The target was a galectin from Moschus, a member of a family of sugar-binding proteins. The site lay mostly on its beta strands, where nonpolar side chains were mixed with charged ones.

Target sequence: MDSLPNPYQQSVSLTVGYMVKIKANIQCPCGKNPEFVVDFCTGIEKGCNIAFHFRVYTNNVVVMNSFQEGGWQEEKKVFSVPFMPGQPFELRFLVLENEYQVFVDNKPTYLFAHRLPSQSVKMLEVRGDIVLTSVDTL

Starting design, a helical minibinder of 84 residues: MTVEERLREQLSDLADVLADYLVRKAREEGADVREVTRIVEEALRNAVRSAAERGMDRKGAADVFRERLRRSFRAYQERARRAQ

A model of the two together, with the target as the first chain:
Amino acid sequence: MDSLPNPYQQSVSLTVGYMVKIKANIQCPCGKNPEFVVDFCTGIEKGCNIAFHFRVYTNNVVVMNSFQEGGWQEEKKVFSVPFMPGQPFELRFLVLENEYQVFVDNKPTYLFAHRLPSQSVKMLEVRGDIVLTSVDTL
Amino acid sequence: MTVEERLREQLSDLADVLADYLVRKAREEGADVREVTRIVEEALRNAVRSAAERGMDRKGAADVFRERLRRSFRAYQERARRAQ
Repeated sequence: MDSLPNPYQQSVSLTVGYMVKIKANIQCPCGKNPEFVVDFCTGIEKGCNIAFHFRVYTNNVVVMNSFQEGGWQEEKKVFSVPFMPGQPFELRFLVLENEYQVFVDNKPTYLFAHRLPSQSVKMLEVRGDIVLTSVDTL
Repeated sequence: MTVEERLREQLSDLADVLADYLVRKAREEGADVREVTRIVEEALRNAVRSAAERGMDRKGAADVFRERLRRSFRAYQERARRAQ
């Protein structure tokens, strides 16, 4: 079984209907609950804006936010966290006109309204307590 | 299998998520779900055929599919608005 780098980075160009599909397994590090992040960034430099920050605290909460001009914005927290430690999962991010739709294992689960233009996104980053097995973009 | 058949399979996942989204949107707006389903299926078929003829890979085919779908759904919405 081959895994991808972690952190994983890939250039992207978002249009309405663009899809990112991520397959991964949750790692169970000793003594803590696993966490992972998917970022849709406007550049590759440190401190660049993040149009959509998707952070999973397993057994806790999903936090969605944007990072603009050196600061985090208003958090959107969702306490439905269908990510089981030690279990494989599939995430899909579908870019829509007014929002991102996030699917967990083929179920529409989260929504995040655009705060920055989706066209400004240039880079996808995936990182955290996961073994990343594939990232596919269409 | 043919190039066209391979491209259709490679785009099936994208087609499924877009169809699901547009069907849900159609139900919320009282639009005709069967017509939306037909629009998605026709857009996919035409995009795959066109991409195969042009020698495009799956990412090029996906771009054609999204553009055809956007145009067709926009035209449907305009027709539905006028019928009110």

All structures and outcomes here were computed, so each verdict on binding is a prediction rather than a measurement.

At the start, the binder's first helix laid Leu14, Val17, Leu18 and Tyr21 across target Met19, Leu94, Leu96, Phe103 and Leu138. Its Asp13 formed a salt bridge with target Lys21, and its Arg24 rested on target Pro108. From the third helix, Arg58 paired with target Asp136, Ala62 touched target Leu138, and Arg66 reached target Gly17 and the Leu138 backbone. Each mutant was made from the working design, the best binder up to that point.

## Mutant 1

Leucine 14 to glutamate, leucine 18 to valine, aspartate 20 to phenylalanine and arginine 24 to aspartate together gave a large predicted loss. No reliable binding arrangement emerged. Binder Leu14 had touched target Met19 and Leu138, and burying a charge there was plausibly costly, though no mutation could be blamed alone.

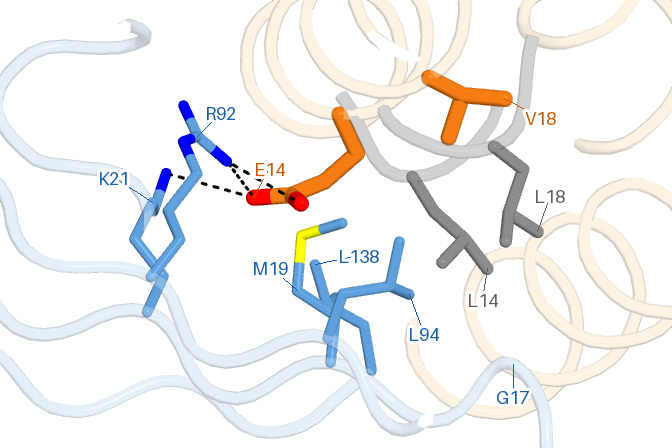
Leucine 14 to glutamate and leucine 18 to valine, with old side chains gray, new ones orange, and target residues including Met19, Leu94 and Leu138 blue. The close-ups each come from a single predicted structure, whose polar contacts are dashed; some don't hold up in repeat predictions, and the text doesn't count them.

## Mutant 2

Aspartate 13 to asparagine, arginine 58 to valine, alanine 62 to isoleucine and arginine 66 to aspartate came out far behind in the prediction. The binder could not be placed with confidence, perhaps because it had lost the charges that paired with target Lys21 and Asp136.

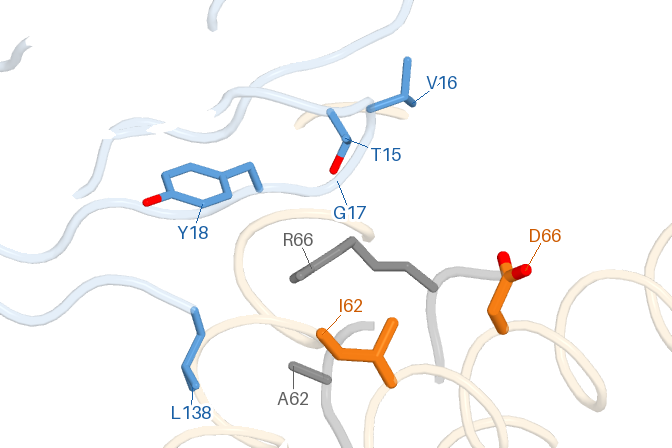
Arginine 66 to aspartate and alanine 62 to isoleucine, laid onto the earlier pose near target Gly17 and Leu138.

## Mutant 3

With aspartate 13 to serine, leucine 14 to tyrosine, leucine 18 to glutamine and arginine 58 to histidine, the design was expected to be a much weaker binder. Its position became uncertain. Two salt-bridging residues and two leucines facing nonpolar surface had gone at once, and any could have mattered.

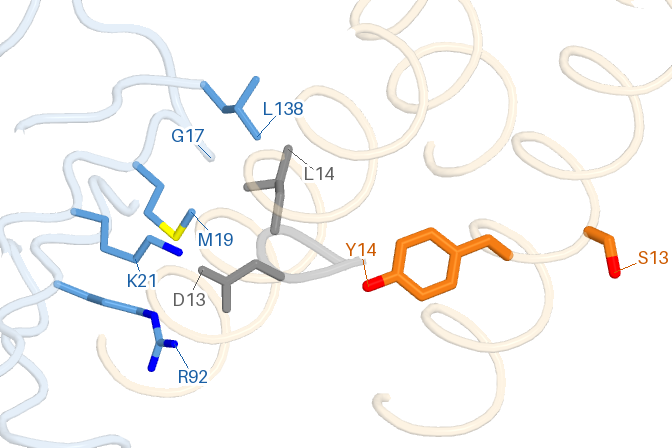
Leucine 14 to tyrosine and aspartate 13 to serine, overlaid on the earlier pose beside target Met19, Lys21 and Leu138.

## Mutant 4

Arginine 58 to lysine with alanine 83 to arginine gave a predicted gain, and both entered the working design. Like the arginine before it, binder Lys58 paired with target Asp136 and lay against target Leu138. Binder position 83 made no lasting contact in either form, so the contacts did not explain the gain.

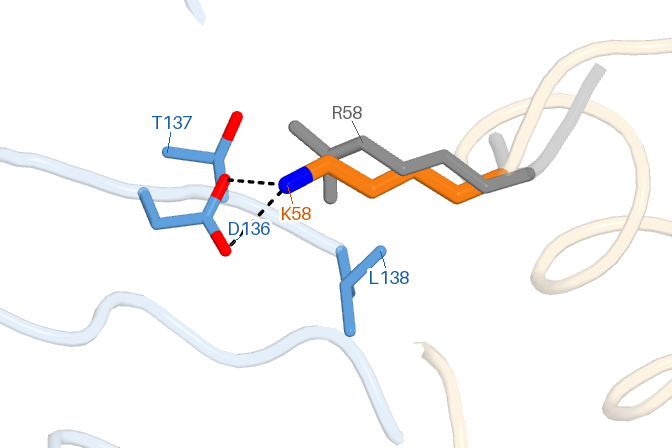
Arginine 58 to lysine, with target Asp136, Thr137 and Leu138.

## Mutant 5

Lysine 58 to aspartate was inferior by the score. The aspartate still touched target Leu138, but the salt bridge to target Asp136 disappeared. A new hydrogen bond from binder Lys59 to the backbone of target Thr137 apparently could not compensate, suggesting that this acidic spot favored a positive partner.

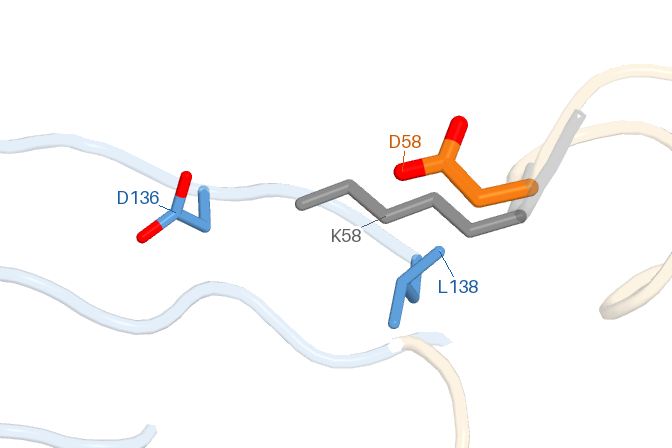
Lysine 58 to aspartate, with target Asp136 and Leu138.

## Mutant 6

Leucine 14 to glutamate, leucine 18 to isoleucine, arginine 24 to methionine and arginine 66 to lysine fell far behind in the prediction. The modeled complex was unreliable. Glutamate again replaced a nonpolar contact, and lysine may have been unable to reproduce binder Arg66's hydrogen bonds to the target backbone at Gly17 and Leu138.

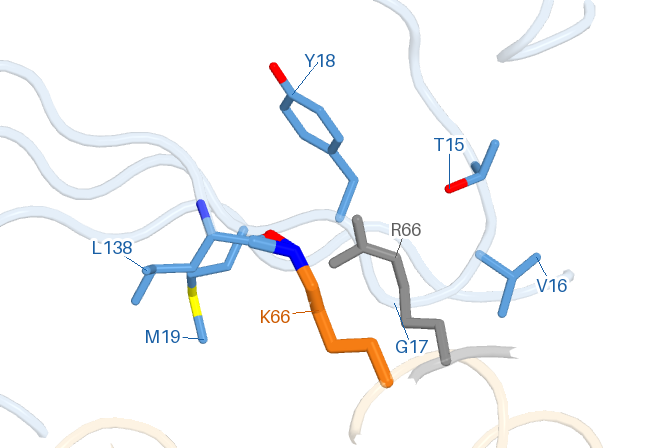
Arginine 66 to lysine, with target Thr15 through Met19 and Leu138.

## Mutant 7

Arginine 24 to glutamine and arginine 66 to glutamine produced a large predicted loss, with no dependable placement. Binder Arg24 had only grazed target Gln101, whereas binder Arg66 had bonded to two separate stretches of target backbone. Arginine's broad tip can donate several hydrogen bonds, making the latter mutation the likelier cause.

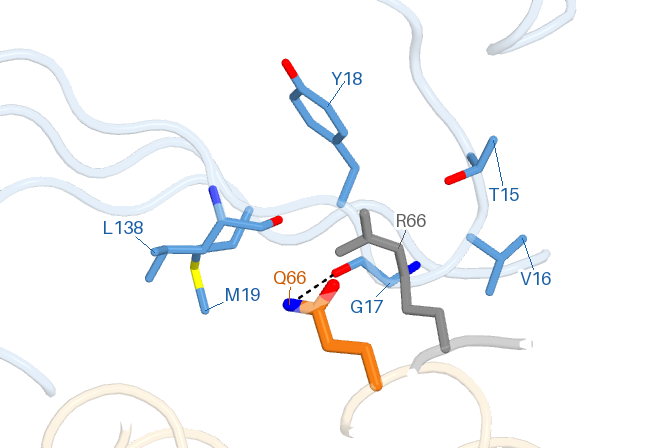
Arginine 66 to glutamine, near target Gly17 and Leu138.

## Mutant 8

Leucine 14 to histidine with valine 17 to methionine was far inferior by the score. Binder His14 kept the leucine's partners but was more polar. Binder Met17 left target Met19 and Leu94 for Arg92 and Asn106, retaining Phe103, and binder Arg66 lost its bond to target Gly17. The new side chains probably fitted the nonpolar patch poorly.

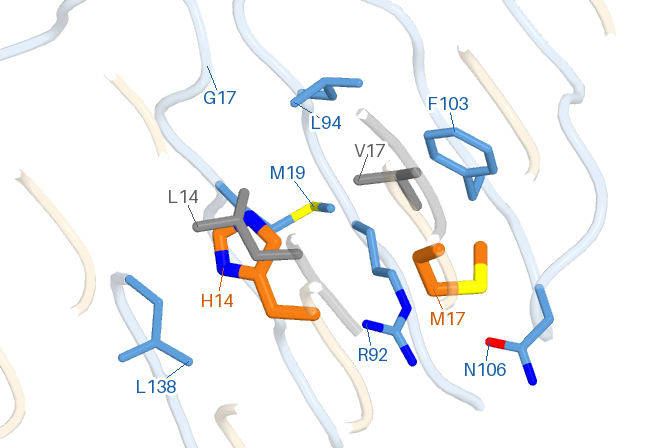
Valine 17 to methionine and leucine 14 to histidine, among target Met19, Arg92, Leu94, Phe103, Asn106 and Leu138.

## Mutant 9

Aspartate 20 to tyrosine came out ahead in the prediction and was carried forward. The aspartate had made no persistent contact, while the tyrosine lay against target Gln101, Phe103 and Pro108, where a broad aromatic ring could cover nonpolar surface. Neighbors may have helped too: binder Val17 reached target Arg92, and binder Arg24 gained a salt bridge to target Glu99 and a hydrogen bond to target Gln101.

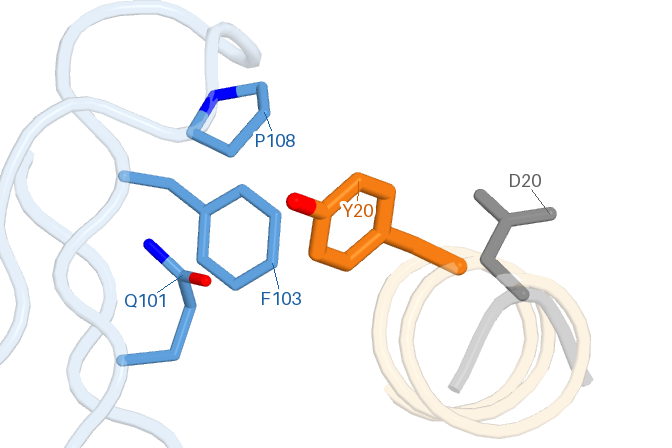
Aspartate 20 to tyrosine, with target Gln101, Phe103 and Pro108.

## Mutant 10

Leucine 18 to methionine and arginine 66 to tyrosine were expected to make a weaker binder. Binder Met18 still touched target Leu94, but binder Tyr66 kept none of the arginine's backbone bonds. The binder shifted, forming new salt bridges through its Arg6 and Glu9 while its Asp13 and Lys58 lost theirs to target Arg92 and Asp136. The new pairs seemed a poor exchange.

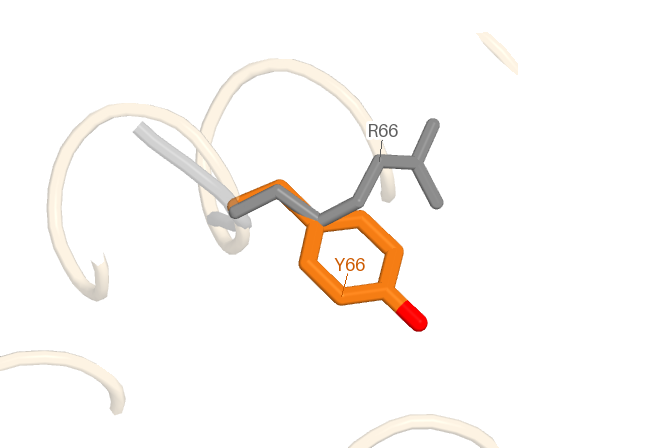
Arginine 66 to tyrosine, with the old binder laid onto the new pose and no target residue close enough to draw.

## Mutant 11

Leucine 18 to valine plus arginine 24 to alanine brought a large predicted loss. Binder Ala24 could not replace the arginine's polar links to target Glu99 and Gln101. Binder Val18 still reached target Leu94, though a shorter side chain may have covered it less well.

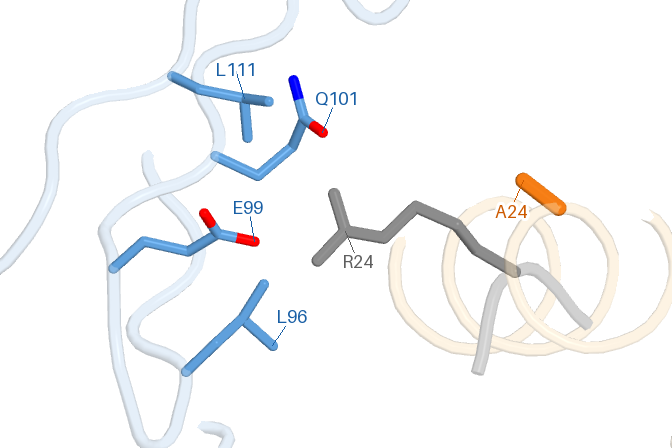
Arginine 24 to alanine, with target Leu96, Glu99, Gln101 and Leu111.

## Mutant 12

Leucine 14 to valine, tyrosine 21 to alanine, lysine 25 to histidine and lysine 59 to methionine came out behind in the prediction. Binder Val14 and Ala21 kept their partners, presumably burying less surface. Binder Met59 traded a hydrogen bond to target Thr137 for contact with target Leu138, while binder position 25 stayed off the interface.

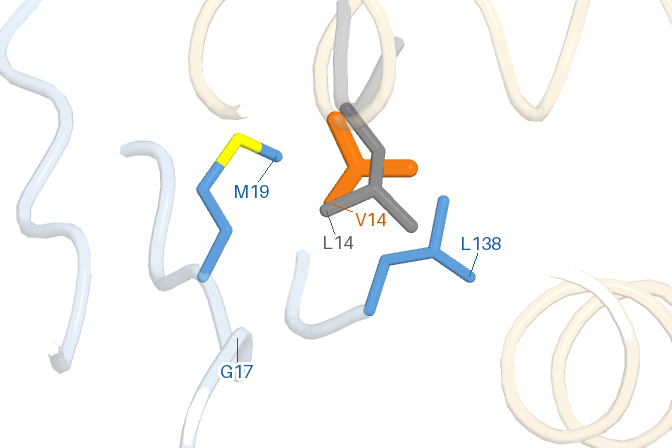
Leucine 14 to valine, with target Gly17, Met19 and Leu138.

## Mutant 13

Arginine 8 to glutamate, glutamine 10 to glutamate, valine 17 to alanine and tyrosine 20 to phenylalanine left the prediction about level and were not kept. The first two positions had little or no target contact. Binder Ala17 retained target Leu94 and Phe103 but lost Met19 and Arg92. Binder Phe20 lost target Gln101 yet still covered Phe103 and Pro108, hinting that the ring mattered more than the hydroxyl.

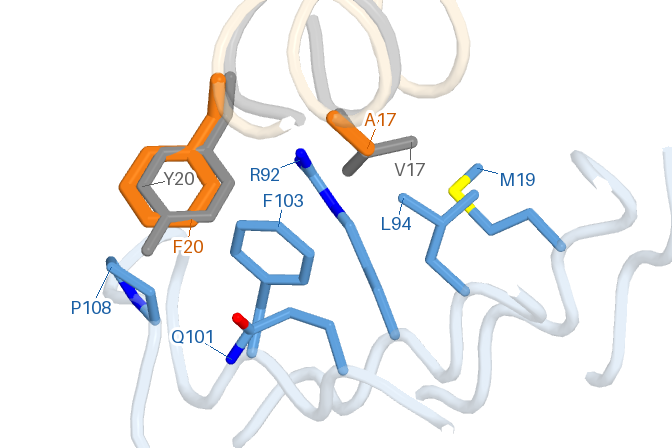
Valine 17 to alanine and tyrosine 20 to phenylalanine, near target Met19, Leu94, Phe103 and Pro108.

## Mutant 14

Leucine 18 to glutamine with lysine 58 to leucine was much inferior by the score. Binder Gln18 only brushed target Gly17 and Leu94, and binder Leu58 lost hold of target Asp136 and Leu138. The binder moved and rearranged its salt bridges. Both mutations probably mismatched their surroundings, one polar beside a leucine and the other nonpolar beside a charge.

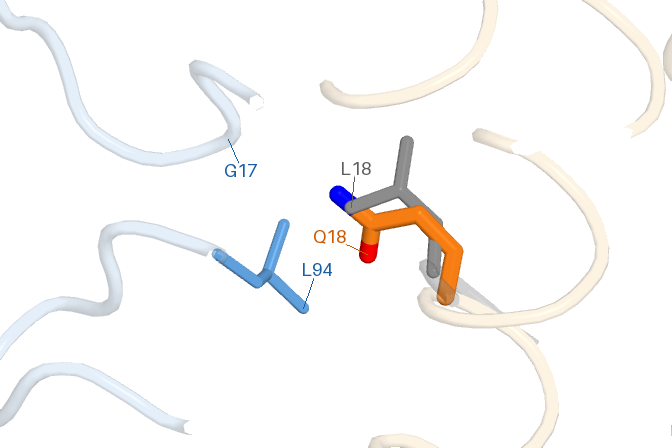
Leucine 18 to glutamine, with target Gly17 and Leu94.

## Mutant 15

With valine 23 to arginine, arginine 34 to glutamate, valine 48 to serine and tyrosine 76 to phenylalanine, the mutant was expected to be a stronger binder and became the working design. None of these positions made steady contact before or after, although binder Leu11 now met target Leu138. A subtle adjustment of the helices was possible, but the cause remained unclear.

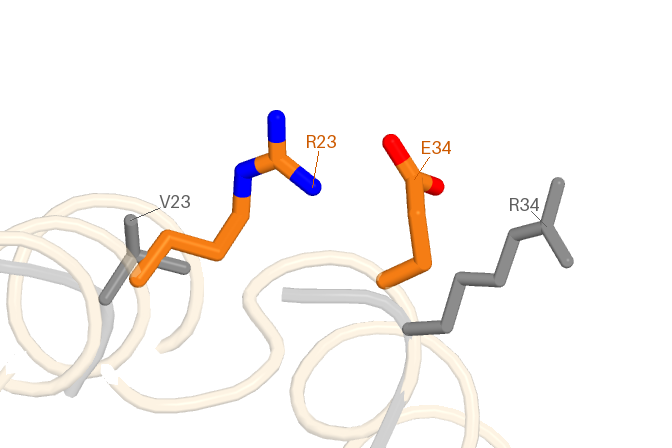
Valine 23 to arginine and arginine 34 to glutamate, with no target residue near enough to draw.

## Mutant 16

Leucine 18 to tyrosine and tyrosine 21 to phenylalanine led to a large predicted loss. The old residues had rested on target Leu94 and Leu96, and the mutant had no trustworthy placement. Crowding by binder Tyr18 was plausible, though the hydroxyl removed from binder position 21 might also have mattered.

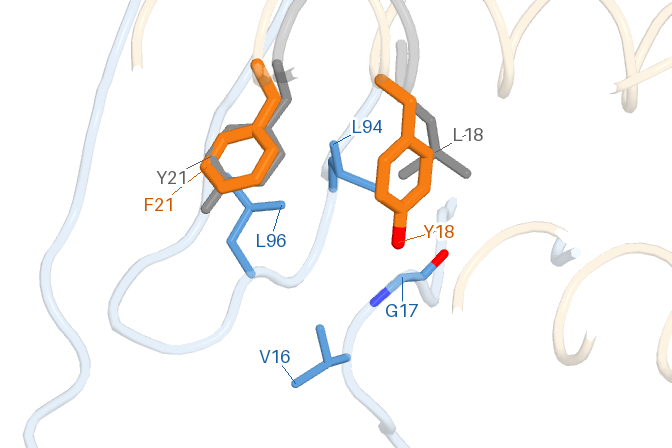
Leucine 18 to tyrosine and tyrosine 21 to phenylalanine, near target Gly17, Leu94 and Leu96.

## Mutant 17

Serine 12 to alanine, valine 17 to isoleucine, lysine 25 to arginine and glutamate 67 to alanine were together inferior by the score. Of these, only binder Ile17 touched the target, keeping the valine's partners. Binder Asp13 no longer packed against target Arg92, but otherwise the contacts offered little explanation.

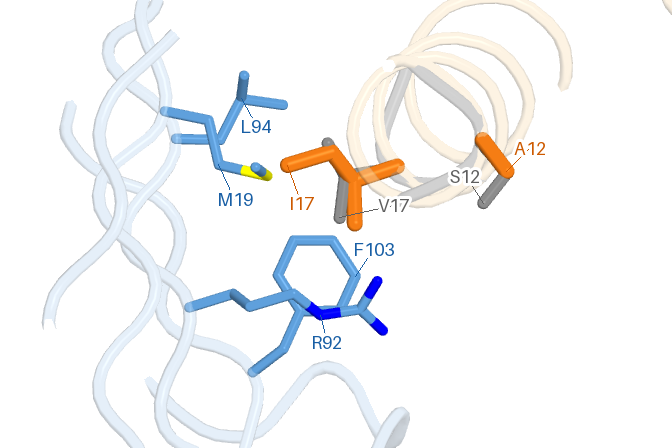
Valine 17 to isoleucine and serine 12 to alanine, with target Met19, Arg92, Leu94 and Phe103.

## Mutant 18

Tyrosine 21 to leucine came out far behind in the prediction. The leucine kept target Leu96 and added Leu94. Elsewhere, binder Lys59 gained a bond to the target Thr137 backbone, and binder Asp13 lost its packing against target Arg92. These contacts hardly explained so large a loss, although tyrosine's flat ring may have fitted better.

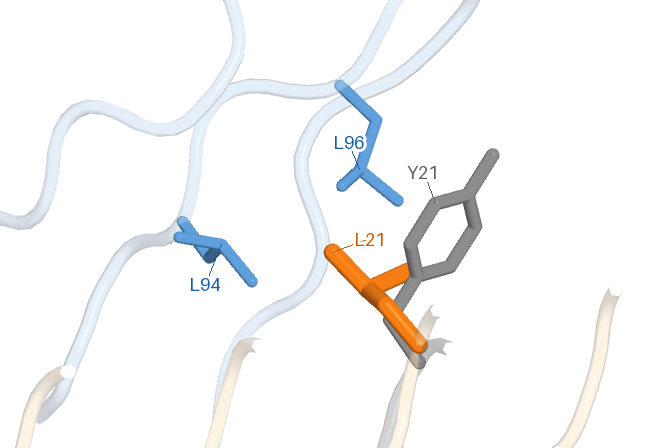
Tyrosine 21 to leucine, with target Leu94 and Leu96.

## Mutant 19

Lysine 59 to alanine with alanine 62 to isoleucine was expected to give a much weaker binder. The hydrogen bond to target Thr137 vanished. Binder Ile62 still touched target Leu138, but its bulk may have displaced the first helix: binder Leu11 lost that same partner, and binder Asp13 came near the like charge of target Asp136.

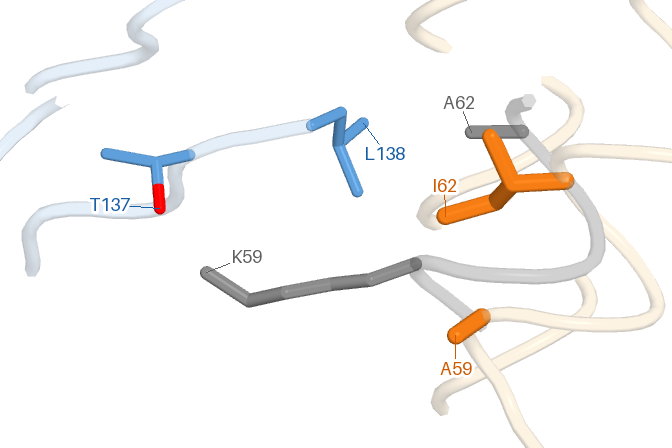
Alanine 62 to isoleucine and lysine 59 to alanine, with target Thr137 and Leu138.

## What the predictions favored

The best design was mutant 15, which also carried the mutations of mutants 4 and 9 and came out far ahead of the start in the prediction.

Final sequence: MTVEERLREQLSDLADVLAYYLRRKAREEGADVEEVTRIVEEALRNASRSAAERGMDKKGAADVFRERLRRSFRAFQERARRRQ

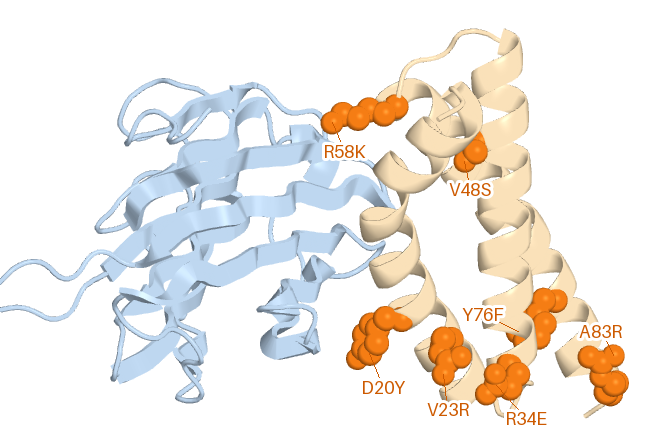
The whole final complex, with the target pale blue, the binder pale orange and side chains that differ from the start as orange spheres.

On the binder's first helix, the predictions favored a nonpolar face: leucines at 14 and 18 and a compact residue at 17, covering target Met19, Leu94, Phe103 and Leu138. Single mutations supported tyrosine at binder position 20, over target Phe103 and Pro108, and at 21, over target Leu96.

Around that face, they favored binder Asp13 opposite target Lys21 and Arg92, and binder Arg24 near target Gln101. On the third helix, they favored a positive residue at 58 for target Asp136, lysine at 59 for target Thr137, a small residue at 62 beside target Leu138, and arginine at 66 for the target backbone. Most of these preferences were inferred from combined mutations and were correspondingly less certain.

The predictions went against designs that put polar groups into the nonpolar face, added bulk at binder positions 18 or 62, or removed the charged side chains that reached the target's polar rim.